Mutations in a minibinder against a DUF982 domain-containing protein

The target is a DUF982 domain-containing protein from Phyllobacteriaceae.

Target sequence: MNDRMFDSPVFVKDGTSLIQEIACLEDALEFLYEWPRNRRGPIYDTALRACQRAFDGDYPLSAARQAFAGFAKAARILEEVATPLPWMAVKSGHSGGLAT

Starting binder: DEELSEETLEELERRFEKAKEKAEELKKKKKSPAAKESLEDMLEFFVSSASKAENIEELAILIDMFEAFIKAFANQ

None of these binders has been made or assayed, so the structures and the effects on binding are all predictions.

1. Binder Asp41 to Glu, in helix 2. The mutant is predicted to bind better than the starting design and becomes the baseline. Asp41 forms salt bridges with target Arg49 and Arg53, whereas Glu41 pairs only with Arg53. Elsewhere, binder Leu62 gains contact with target Thr46. Glutamate carries the same charge on a longer side chain, which may let it meet the arginine at a more comfortable distance.

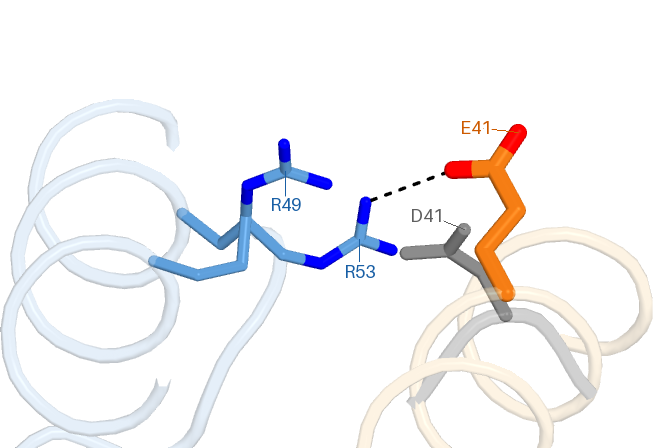
Asp41 to Glu beside target Arg49 and Arg53, with the old side chain in gray, the new one in orange and target residues in blue. Dashes in these pictures mark polar contacts in a single prediction; the description keeps to bonds found in a majority of the models.

2. Binder Lys27 to Arg, in helix 1, and Met65 to Ala, in helix 3. Predicted binding is about the same, and the baseline stays. Neither residue at position 27 has a lasting contact with the target. Met65 lies against target Thr46, Ala47 and Ala67, while the much shorter alanine reaches only Ala67. The contacts do not explain why giving up this packing has no evident cost.

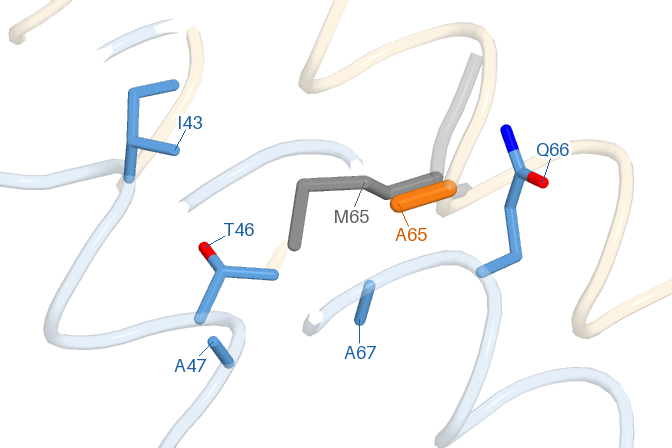
Met65 to Ala, with target Ile43, Thr46, Ala47, Gln66 and Ala67.

3. Binder Ile56 to Val and Asp64 to Asn, both in helix 3. The pair leaves predicted binding essentially unchanged and is not kept. Position 56 makes no stable target contact with either side chain, and position 64 only grazes target Gln66, whether acid or amide. Such conservative changes away from the main contacts probably disturb little.

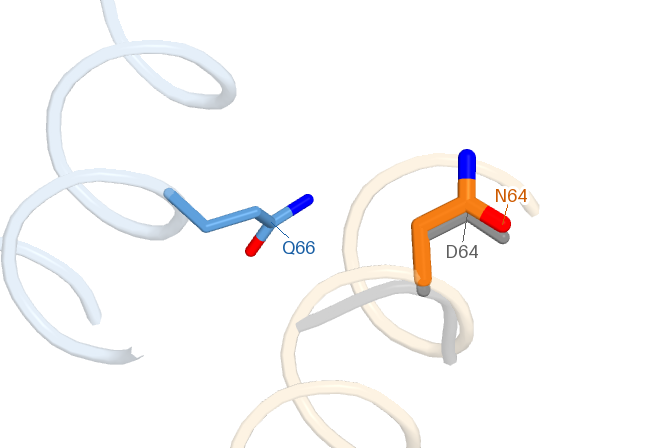
Asp64 to Asn, shown with target Gln66.

4. Binder Met42 to Tyr, in helix 2, and Asp64 to His, in helix 3. This mutant is predicted to bind worse, so the baseline stands. Met42 rests against target Arg49, Arg53 and Tyr59. Tyrosine loses Arg49 but adds hydrogen bonds to target Arg53 and the backbone of target Asp58, while binder Ser38 loses its own hydrogen bond to Arg53. His64 leaves target Gln66, and binder Phe69 picks up target Ala63. The tyrosine may be competing with the serine for the same arginine, though the histidine could also be responsible.

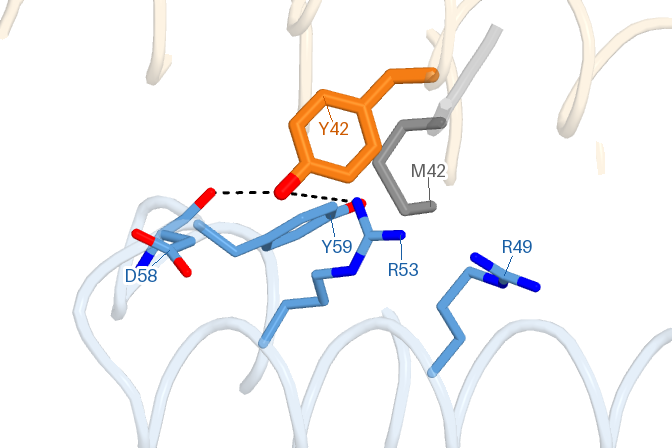
Met42 to Tyr among target Arg49, Arg53, Asp58 and Tyr59.

5. Binder Phe45 to Asp, in helix 2, and Gln76 to Met, at the C-terminus. The prediction is for worse binding, and both mutations are dropped. The Phe45 ring covers target Asp45, Thr46 and Arg49. Aspartate keeps only the Arg49 packing, although it forms salt bridges with target Arg49 and Arg53. Position 76 touches target Pro60 either way. Binder Ser49 gains contact with target Pro42, but binder Ser38, Met42 and Leu62 lose interactions with target Arg53, Arg49 and Thr46, respectively. The likely reading is that charge pairing does not make up for a broad aromatic surface.

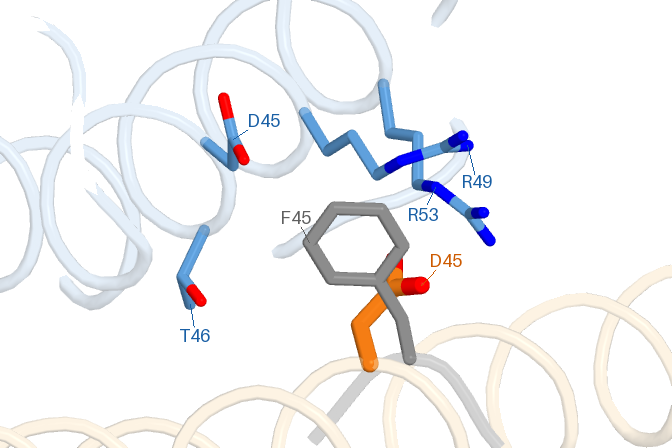
Phe45 to Asp, with target Asp45, Thr46, Arg49 and Arg53.

6. Binder Leu62 to Pro and Asp64 to Asn, both in helix 3. The mutant is predicted to bind far worse and is set aside. In the baseline, Leu62 sits against target Ile43 and Thr46, and Asp64 brushes target Gln66. The mutant cannot be placed reliably on the target, so its contacts are unknown. Since Asn64 is tolerated in mutant 3, suspicion falls on proline, which lacks the backbone NH needed for helical hydrogen bonding and may distort helix 3.

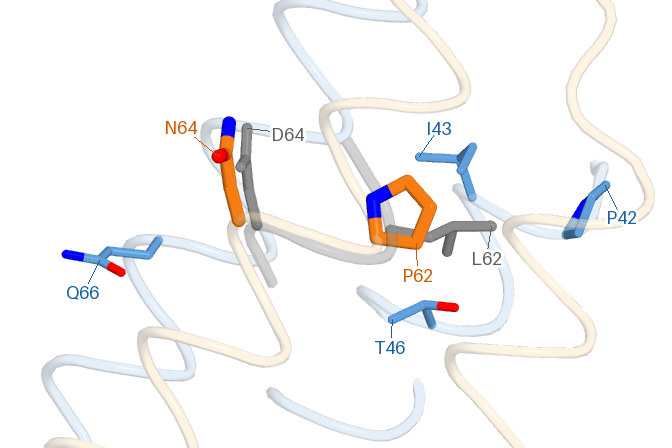
Leu62 to Pro and Asp64 to Asn, with target Pro42, Ile43, Thr46 and Gln66.

7. Binder Ile61 to Leu and Ala68 to Gly, both in helix 3. Much worse binding is predicted, and the baseline is retained. Ile61 contacts target Ile43, Gly70 and Ala74, and leucine exchanges Gly70 for target Lys73. Ala68 rests on target Gln66, while glycine only skims it and target Ala63. Binder Leu62 and Ala72 gain contacts with target Pro42 and Ala63, respectively. Leucine's different branching may fit less well, or glycine may loosen the helix, but the two effects cannot be separated here.

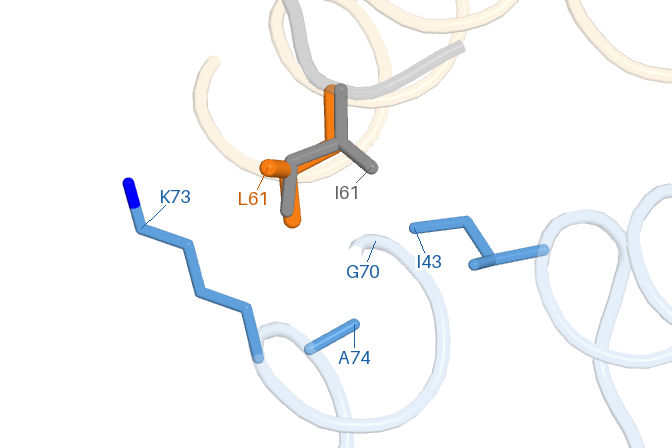
Ile61 to Leu near target Ile43, Gly70, Lys73 and Ala74.

8. Binder Glu58 to Phe, in helix 3. This single mutant is predicted to bind far worse and is not carried forward. Glu58 lies against target Ile43, and the ring keeps that contact while extending to target Ala74. Binder Glu41 gains a salt bridge with target Arg49, and binder Ser38 loses its hydrogen bond to target Arg53. These contacts hardly account for so large a drop. The bulky ring may shift how the binder sits, or the lost negative charge may matter.

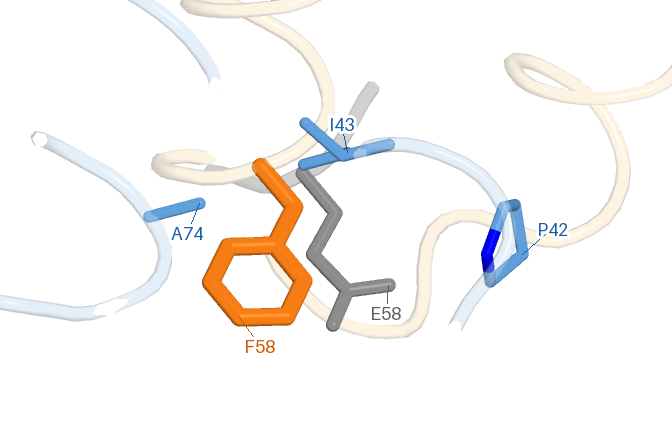
Glu58 to Phe, with target Pro42, Ile43 and Ala74.

9. Binder Glu41 to Phe and Met42 to Gln, both in helix 2. No clear change in binding is predicted, so the baseline keeps Glu41 and Met42. Phenylalanine gives up the salt bridge with target Arg53 and makes only glancing contact with target Arg49. Glutamine retains methionine's packing against target Tyr59 and replaces its packing on the arginines with a hydrogen bond to Arg53. That bond may offset the missing salt bridge.

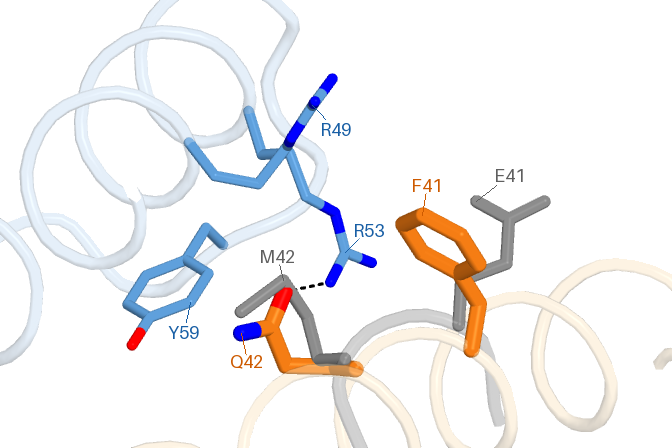
Met42 to Gln and Glu41 to Phe beside target Arg49, Arg53 and Tyr59.

10. Binder Ala68 to Leu, in helix 3. With leucine the design is predicted to bind worse, and alanine stays. Both side chains contact target Gln66, so the added bulk finds no new partner, although binder Glu41 gains a salt bridge with target Arg49. The helix may run too close to this polar target residue for a large hydrophobic side chain to sit well.

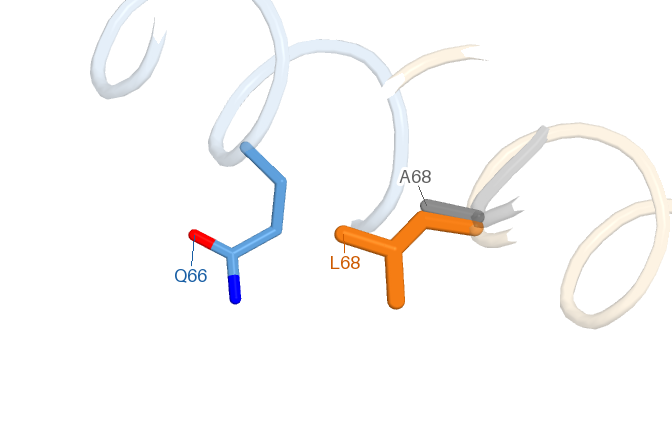
Ala68 to Leu next to target Gln66.

11. Binder Phe46 to His, in helix 2. The mutant is predicted to bind about as well as the baseline, which is unchanged. Phenylalanine leans on target Thr46, whereas histidine hydrogen bonds to target Tyr59. Binder Leu62 also trades target Thr46 for target Pro42. A polar ring with a hydrogen-bond partner seems to be a roughly even exchange for a nonpolar one here.

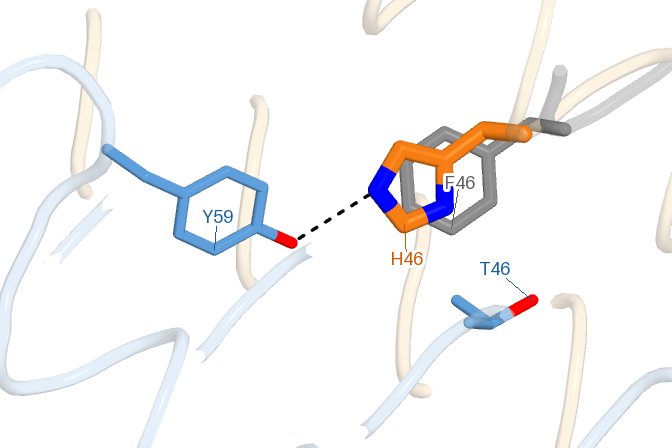
Phe46 to His with target Thr46 and Tyr59, the old binder overlaid on the new pose.

12. Binder Ala53 to Val, in the loop between helices 2 and 3, and Phe73 to Met, in helix 3. Better binding is predicted, and both mutations enter the baseline. Ala53 scarcely reaches target Pro42, while valine settles against both it and target Ile43. Methionine keeps the phenylalanine's contact with target Pro60, and binder Ile61 loses contact with target Ile43. Fuller coverage of this nonpolar patch by valine's methyl groups is a plausible source of the gain, but neither mutation is tried alone.

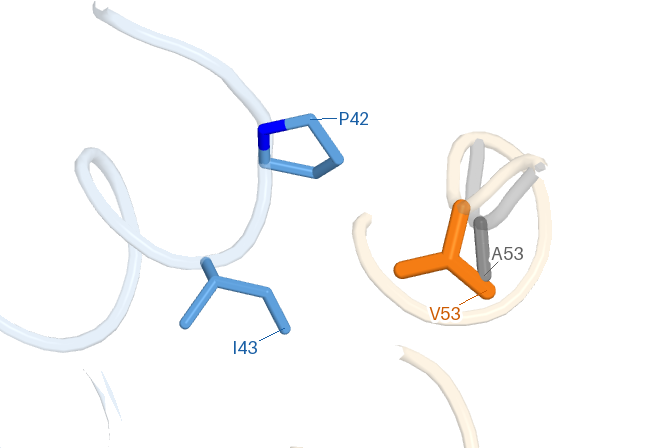
Ala53 to Val, with target Pro42 and Ile43.

13. Binder Ile61 to Lys and Met65 to Thr, both in helix 3. The double mutant is predicted to bind far worse and is discarded. Baseline Ile61 covers target Gly70, Lys73 and Ala74, and Met65 covers target Thr46, Ala47 and Ala67. No dependable bound arrangement emerges for the mutant. Lysine would bring a positive charge onto a largely nonpolar surface near target Lys73, and threonine favors helices less than methionine does. The tolerance of Ala65 in mutant 2 points toward the lysine without clearing the threonine.

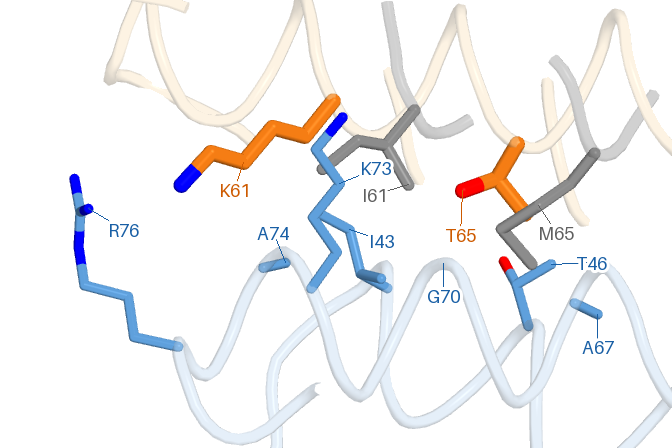
Met65 to Thr and Ile61 to Lys, with target Ile43, Thr46, Ala67, Gly70, Lys73, Ala74 and Arg76.

14. Binder Ala72 to Leu, in helix 3. Predicted binding is worse, and the baseline holds. Alanine touches target Pro60, and leucine spreads further onto target Ser62 and Ala63, while binder Glu41 gains a salt bridge with target Arg49. Added contact evidently need not mean a better fit. As at binder position 68, the larger side chain may prop the helix away from the target.

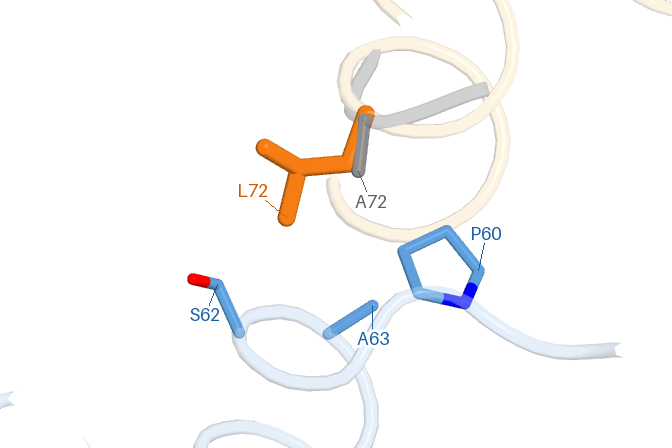
Ala72 to Leu near target Pro60, Ser62 and Ala63.

15. Binder Ser49 to Glu, in helix 2, and Phe69 to Leu, in helix 3. Binding is predicted to stay about level, and neither mutation is adopted. Serine's hydrogen bond to target Thr46 gives way to glutamate packing against target Pro42, with its charge close to the like-charged target Asp45. Leucine keeps the ring's contacts with target Tyr59 and Pro60 and adds target Ala63. Binder Met65 gains target Gly70, while binder Val53 loses target Ile43. The new packing may be balanced by the repulsion and the lost contacts.

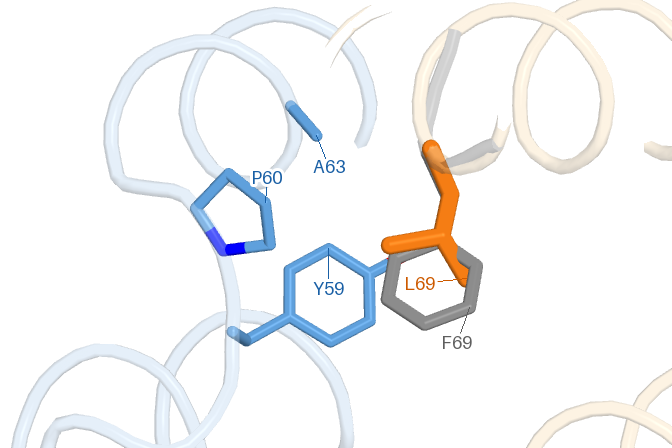
Phe69 to Leu, with target Tyr59, Pro60 and Ala63.

16. Binder Ser38 to Ile and Ser49 to Gln, both in helix 2. This mutant is predicted to bind better and becomes the baseline. Ser38 hydrogen bonds to target Arg53, whereas isoleucine lies against that arginine and target Asp58. Gln49 trades serine's hydrogen bond to target Thr46 for contact with target Pro42, as glutamate does in mutant 15 but without the charge. Binder Glu41 adds a salt bridge with target Arg49 and packing against target Arg53, and binder Ile61 regains target Ile43 as binder Val53 releases it. Packing appears to outweigh the serine hydrogen bonds, though each mutation's share is unknown.

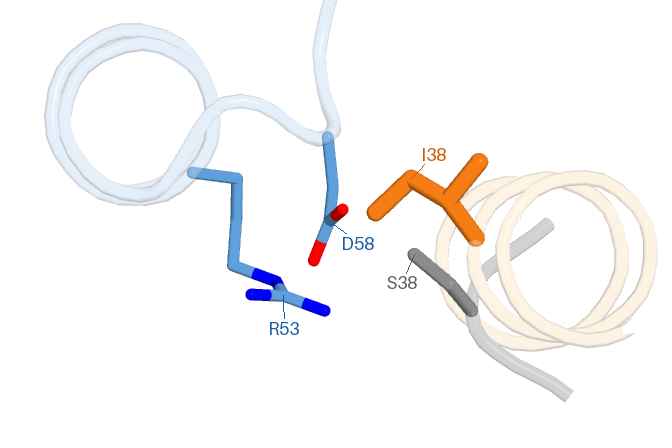
Ser38 to Ile beside target Arg53 and Asp58.

Mutant 16 is the best design overall. It carries Ser38 to Ile, Asp41 to Glu, Ser49 to Gln, Ala53 to Val and Phe73 to Met. It is predicted to bind far better than the starting binder, and its interface is modelled with confidence.

Final binder: DEELSEETLEELERRFEKAKEKAEELKKKKKSPAAKEILEEMLEFFVSQASKVENIEELAILIDMFEAFIKAMANQ

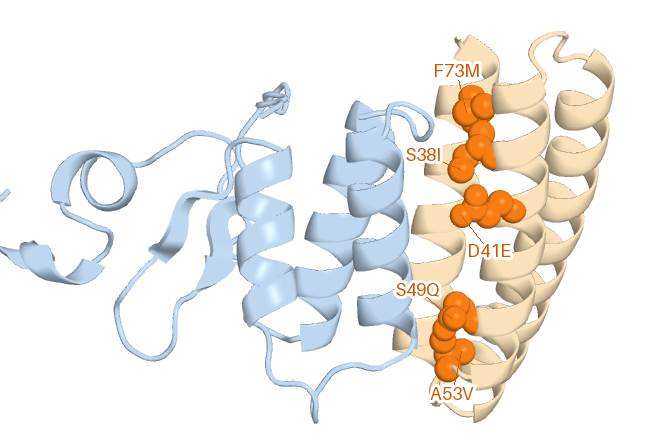
The whole final complex, with the target in pale blue, the binder in pale orange and the side chains that differ from the start as orange spheres.

The predictions favor a mostly nonpolar face across binder helices 2 and 3, with acids placed to meet the target's arginines. On helix 2, binder Ile38, Glu41, Met42 and Phe45 engage the region around target Arg49 and Arg53. Glutamate is preferred to aspartate at position 41, although Phe41 with Gln42 does about as well, and position 46 accepts phenylalanine or histidine. Binder Gln49, Lys52 and Val53 gather around target Pro42.

On helix 3, the favored design sets hydrophobic Ile61, Leu62 and Met65 against the target surface formed by Ile43, Thr46, Ala67, Gly70 and Ala74, though position 65 tolerates alanine. Binder Glu58 rests on target Ile43, and binder Glu57, never varied, pairs with target Arg76. Nonpolar side chains at binder positions 69, 72 and 73 surround target Pro60, and alanine is preferred at both 68 and 72.

The predictions argue directly against phenylalanine at binder position 58 and leucine at 68 or 72. Less certainly, because these come from paired mutations, they disfavor tyrosine at 42, aspartate at 45, leucine or lysine at 61, and the helix-weakening proline at 62 and glycine at 68.